Designing a 73-residue minibinder against a Planctomyces bekefii decarboxylase

The target is 2-oxo-4-hydroxy-4-carboxy-5-ureidoimidazoline decarboxylase from Planctomyces bekefii.

Target sequence: MDLERLNQADQATAESWFFHCLGVRQWAQSMTRRRPFANATSLIRDAEDMASKLPRDAWLAAFQEHPKIGDLQSLKKRFQSTAHLASHEQASVHAASEQVIAELAAGNAAYEDKFGFIFIICATGKSASEMLTSLKARLGNPRDQEMQTAWHEQLKITKLRLEKIGDV

Starting binder sequence: RKRRELLFKLKEDLVLFLMSQMDEDDIIEKASKTGIKRESFIKFLSRLESARENGGSSDELFDLIEEFVEEQQ

All structures and binding effects described here come from computation, not from measurement.

Round 1 tries Phe62Gly, which is a far poorer predicted binder than the starting sequence. Phe62, in the binder's fourth helix, lies against target Leu75, Arg78, Phe79 and Thr82, and without it the binder cannot be placed reliably. Glycine removes the ring and tends to weaken helices, and both effects may contribute.

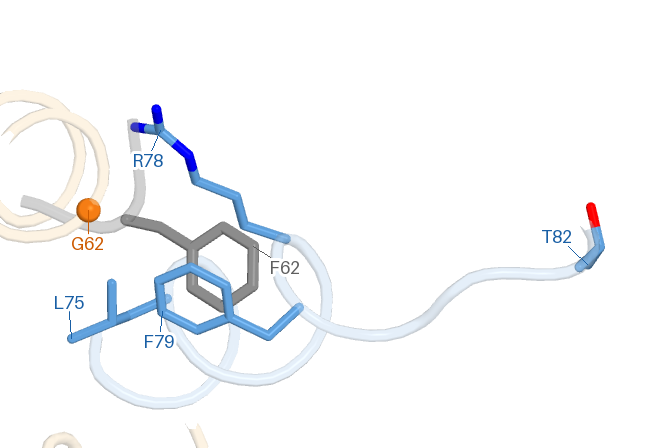
Phe62Gly beside target Leu75, Arg78 and Phe79, with the old side chain gray, the new one orange and target residues blue. In every panel, a dashed line is a polar contact in that particular model; the text goes by what most predictions agree on, which may be fewer bonds.

In round 2, Glu12Met + Ser20Lys gives a poorer predicted binder. In the first helix, Glu12 hydrogen-bonds to target Ser97 and rests on Phe79 and Ile101, while loop residue Ser20 bonds to the backbone of target Pro67. Methionine lacks the carboxylate and lysine needs more room than serine, but the variant's position is too uncertain to show which matters.

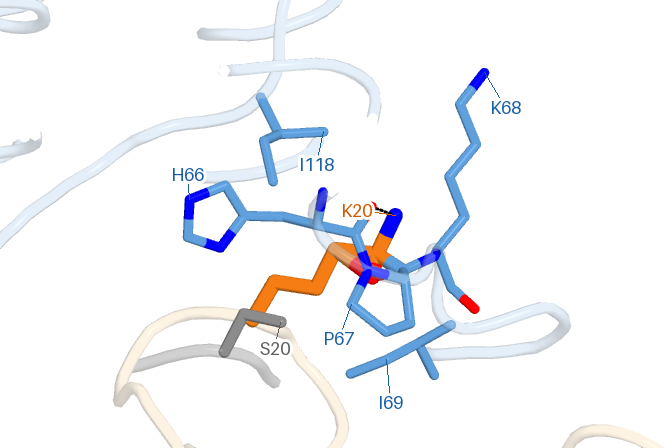
Ser20Lys with target His66, Pro67, Lys68 and Ile69.

Round 3 makes Leu16Tyr + Met19Ala, and the result is a poorer predicted binder, with no dependable docked structure. These first-helix positions cover a nonpolar surface, Leu16 meeting target Ile101, Ala128 and Met131, and Met19 meeting target Leu72, Leu104 and Ala105. Tyrosine may crowd one site while alanine underfills the other.

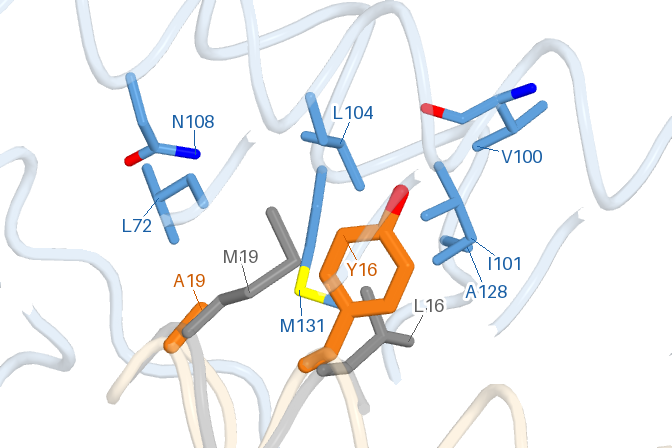
Leu16Tyr + Met19Ala laid onto the earlier design's pose, with target Leu72, Ile101, Leu104 and Met131.

Asp23Glu, in round 4, is a better predicted binder and becomes the parent sequence. Either acid at this loop position forms a salt bridge with target Arg161, and the longer one may do so with less strain. Nearby, binder Leu18 moves from target Leu75 to Ile69, Met19 leaves target Leu72, and Gln21 loses its hydrogen bond to target Asn108. The contacts alone do not account for the gain.

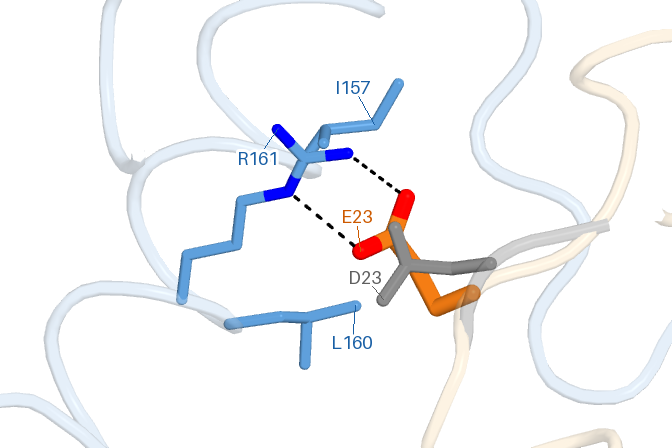
Asp23Glu with target Ile157, Leu160 and Arg161.

With Gln21Arg, round 5 yields a poorer predicted binder than the new parent sequence. Loop residue Gln21 sits against target Met131, whereas arginine hydrogen-bonds to the backbone of target Phe119, and binder Met19 picks up target Ile69. The new bond may not repay the cost of drawing a charged group out of water.

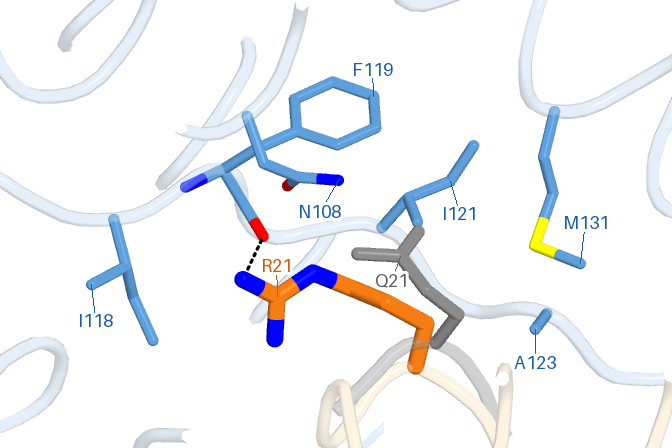
Gln21Arg with target Asn108, Phe119 and Met131.

The round 6 variant, Glu5Leu + Ser58Tyr, is a poorer predicted binder. Glu5, in the first helix, hydrogen-bonds to target Gln90, and leucine finds no lasting partner. In the fourth helix, Ser58 bonds to the backbone of target Asp71, while tyrosine lies against target Ile69 and Gly70, and binder Leu18 loses its contact with that isoleucine. The ring may displace a neighbor, though either lost hydrogen bond could also matter.

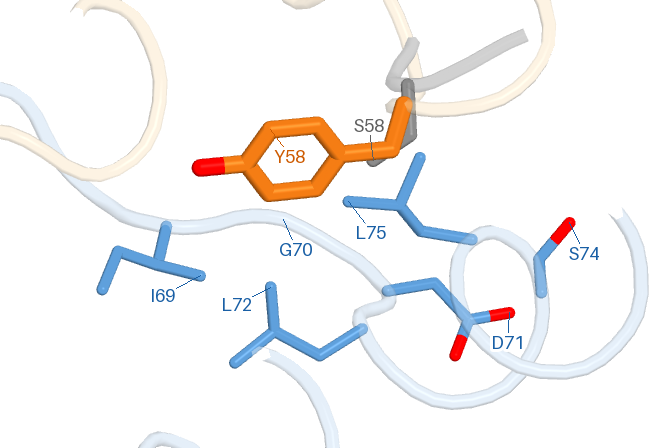
Ser58Tyr with target Ile69, Gly70 and Asp71.

Round 7 tests Glu5Arg + Phe62Tyr, about as good a predicted binder as the parent sequence, which stays in place. Arg5 trades the bond to target Gln90 for a salt bridge with Glu89. The ring at 62 keeps target Arg78 but exchanges Leu75 for Phe79. Binder Met19 shifts from target Leu104 to Leu72, and Gln21 gains hydrogen bonds to target Asn108 and the Phe119 backbone. Gains and losses seem to cancel.

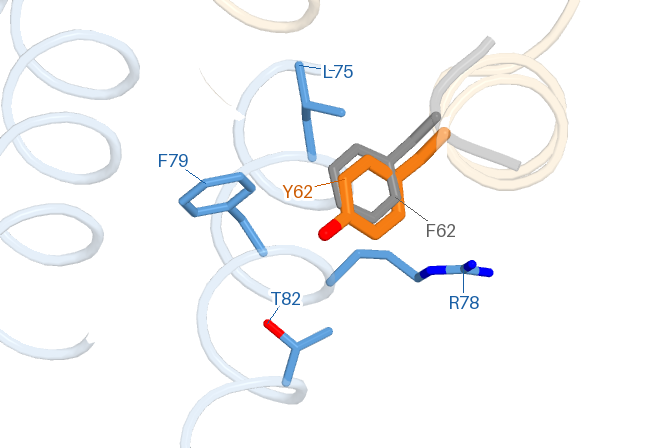
Phe62Tyr with target Leu75, Arg78 and Phe79.

For round 8 the changes are Glu12Asp + Met19Val, making a poorer predicted binder. Asp12 retains target Ile101 and adds a hydrogen bond to Ser97. Val19 touches target Leu72 and bonds through its backbone to Asn108, but gives up methionine's contacts with Leu75, Leu104 and Ala105. That lost reach is a plausible cause, and both new residues also suit a helix less well.

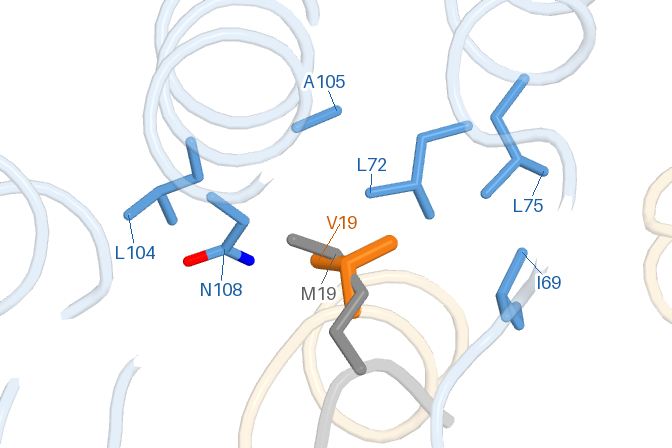
Met19Val with target Leu72, Leu75, Leu104, Ala105 and Asn108.

Glu23Lys + Asp63Asn makes round 9's design a far poorer predicted binder, and it has no reliable placement. Glu23 pairs with target Arg161, and Asp63, in the fourth helix, with target Arg78. Reversing one charge and neutralizing the other probably removes anchors on separate parts of the interface.

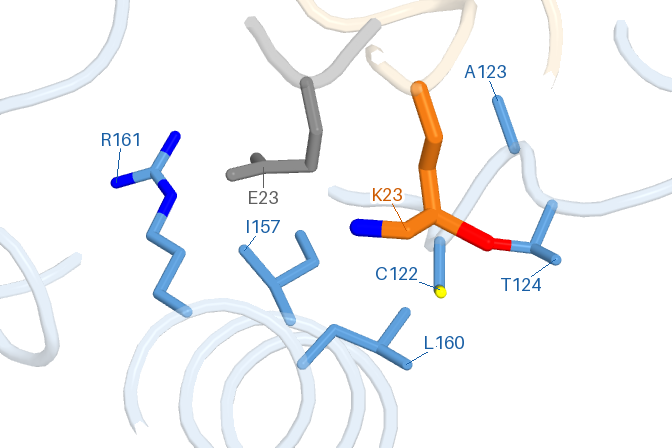
Glu23Lys with target Thr124, Ile157 and Arg161.

Round 10 combines Glu12Gly + Glu23Arg and produces a far poorer predicted binder whose position is unresolved. Glycine has no side chain to lay on target Ile101 and may loosen the first helix. Arginine puts a positive charge where the acid met target Arg161, so repulsion is likely here, as with lysine.

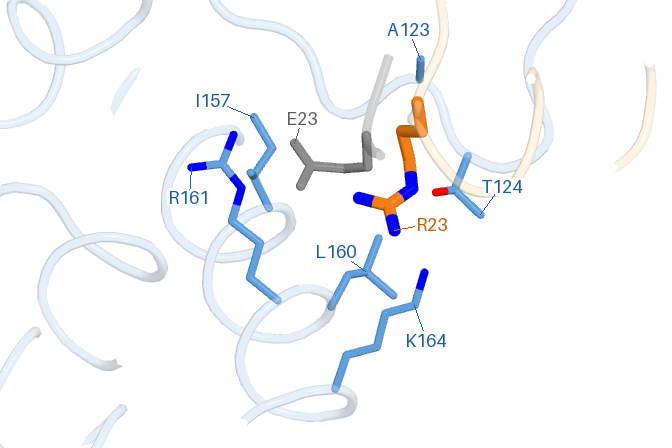
Glu23Arg with target Arg161 and Lys164.

In round 11, Arg52Tyr + Asp63Glu is a far poorer predicted binder, without a trustworthy model of the complex. Arg52 extends from the third helix to target Pro67, a contact that a rigid ring may not reproduce. Glu63 keeps the charge that attracts target Arg78, so the loss points to shape or reach at one position or both.

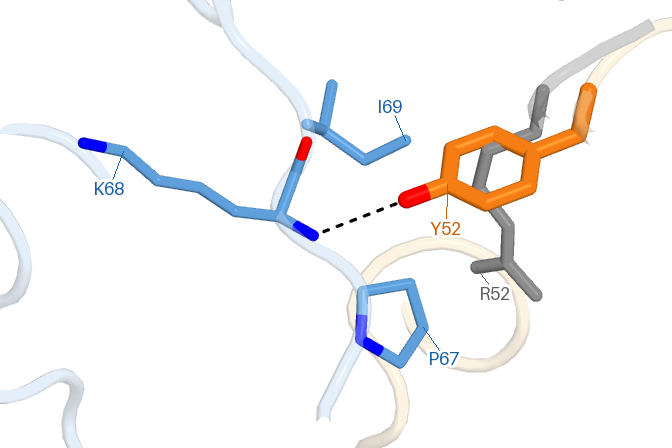
Arg52Tyr with target Pro67, Lys68 and Ile69.

Round 12 introduces Leu16Val + Phe62Lys, giving a far poorer predicted binder that cannot be docked with any certainty. Valine may fall short of target Ile101, Ala128 and Met131, which leucine covers. Lysine replaces the ring lying on target Leu75 and Arg78 and probably repels that arginine.

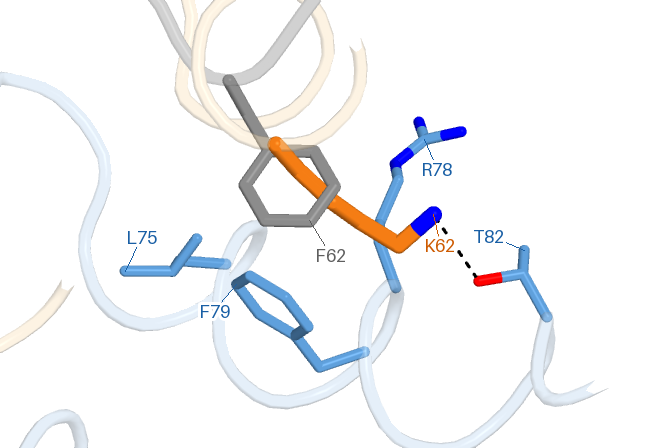
Phe62Lys with target Leu75, Arg78 and Phe79.

Ser20Gly + Phe62Tyr, the pair in round 13, is a far better predicted binder and takes over as the parent sequence. Gly20 gives up the hydrogen bond to the target Pro67 backbone and only grazes His66 and Pro67. Tyr62 keeps target Leu75 and Arg78 and adds Phe79 and Ile101. Binder Phe8 gains target Val93, Glu12 settles against target Ser97 and Val100, and Val15 leaves target Leu75. Since tyrosine brought no net gain alongside Glu5Arg, glycine may help by letting the loop relax and the helices reseat, but neither change is tested alone.

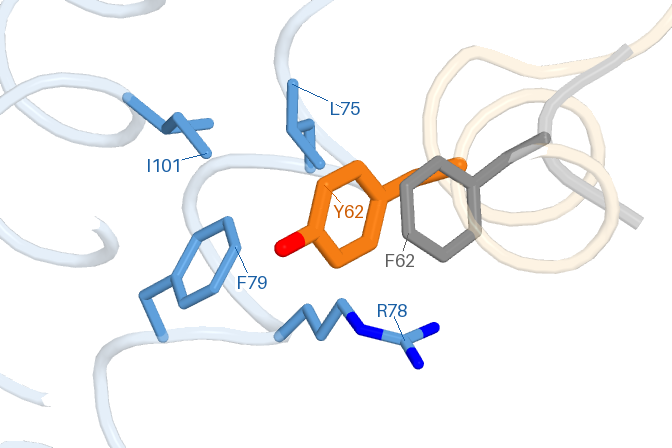
Phe62Tyr with target Leu75, Arg78, Phe79 and Ile101.

Against this parent sequence, round 14's Asp13Ile + Glu66Tyr is a far poorer predicted binder, with an uncertain binding mode. Asp13, in the first helix, only brushes target Ala128. Glu66, in the fourth, forms a salt bridge with target Arg78 despite lying near the like charge of target Glu98. Losing that bridge may outweigh any relief from repulsion, though isoleucine could also be responsible.

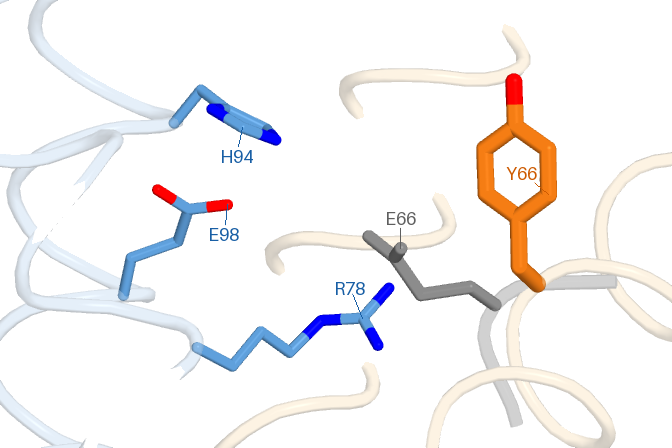
Glu66Tyr laid onto the earlier design's pose, with target Arg78, His94 and Glu98.

Round 15 pairs Glu12Leu + Tyr62Trp, and the design is a far poorer predicted binder that finds no convincing position. Glu12 hydrogen-bonds to target Ser97 while touching Val100, Ile101 and Ala128, and leucine can supply only the nonpolar part. Tryptophan may be too large for tyrosine's place among target Leu75, Arg78, Phe79 and Ile101.

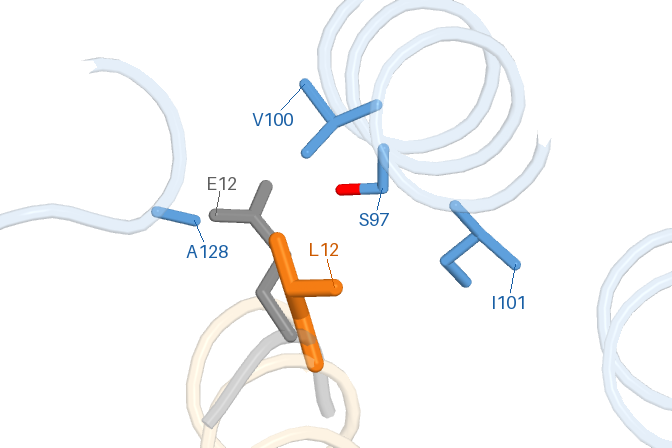
Glu12Leu with target Ser97, Val100, Ile101 and Ala128.

With Leu16Ala + Glu23His, round 16 gives a far poorer predicted binder. Leu16 fills the space by target Leu104, Ala128 and Met131, whereas alanine just skims Met131. Histidine, mostly uncharged, hardly meets target Arg161, and the salt bridge disappears. New contacts from binder Lys11, Asp13 and Met22, to target Ile101, the Ala128 backbone and Met131 respectively, apparently cannot compensate.

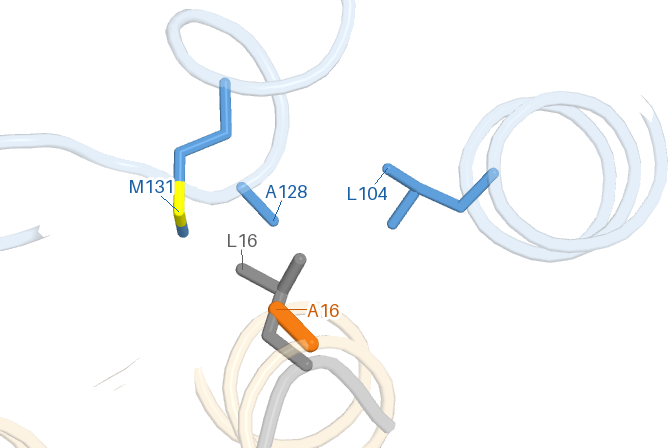
Leu16Ala with target Leu104, Ala128 and Met131.

Round 17 tries Arg1Ser + Phe8Met, a better predicted binder that becomes the parent sequence. Neither residue at position 1 holds a steady contact with the target. In the first helix, Met8 keeps phenylalanine's contacts with target Val93 and His94 and adds a hydrogen bond from its backbone to Ser97. Binder Lys11 gains a hydrogen bond to target His94 and a contact with Ile101. Flexible methionine may let the helix sit closer, although the serine could contribute indirectly.

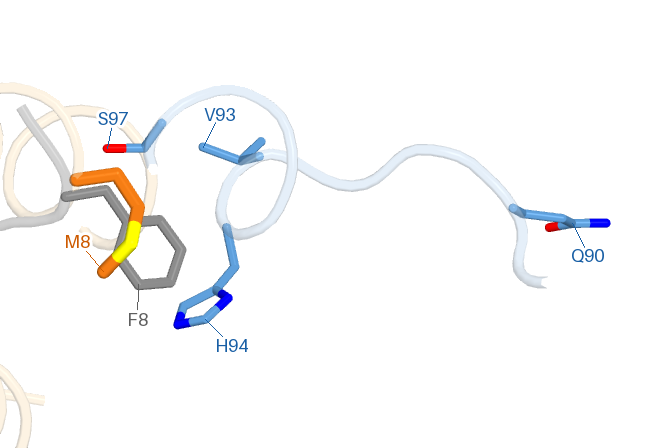
Phe8Met with target Gln90, Val93, His94 and Ser97.

The best design carries Arg1Ser + Phe8Met + Ser20Gly + Asp23Glu + Phe62Tyr. It is a far better predicted binder than the starting sequence, and its interface is modelled with confidence.

Final binder sequence: SKRRELLMKLKEDLVLFLMGQMEEDDIIEKASKTGIKRESFIKFLSRLESARENGGSSDELYDLIEEFVEEQQ

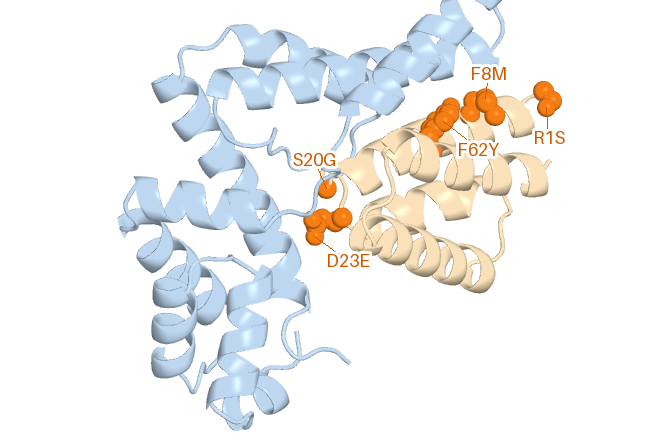
The final complex, with the target pale blue, the binder pale orange and side chains that differ from the start as orange spheres.

The predictions favor a binder that covers this target's nonpolar surface and places acids against the positive charges around it. On the first helix, that means Met8 against target Val93 and His94, Leu16 against target Leu104, Ala128 and Met131, and the long Met19 against target Leu104 and Ala105. Glu12 suits a mixed site, bonding to target Ser97 while lying on Val100 and Ile101. On the fourth helix, position 62 calls for a single aromatic ring, here tyrosine, among target Leu75, Arg78, Phe79 and Ile101.

The favored charges are Glu23 for target Arg161 and Asp59, Asp63 and Glu66 around target Arg78, with the untested Asp25 also meeting target Lys164. Small residues are preferred beside the target loop from Pro67 to Asp71, namely Gly20 and Ser58, and Gln21 and Arg52 are best kept.

The predictions argue against positive charges facing the target's arginines, shorter side chains at 16 and 19, new rings at 16, 52 and 58, and the loss of the acids or of the ring at 62. Most of these preferences rest on paired changes, so the firmest are those tested alone: glutamate over aspartate at 23, glutamine over arginine at 21, and phenylalanine over glycine at 62.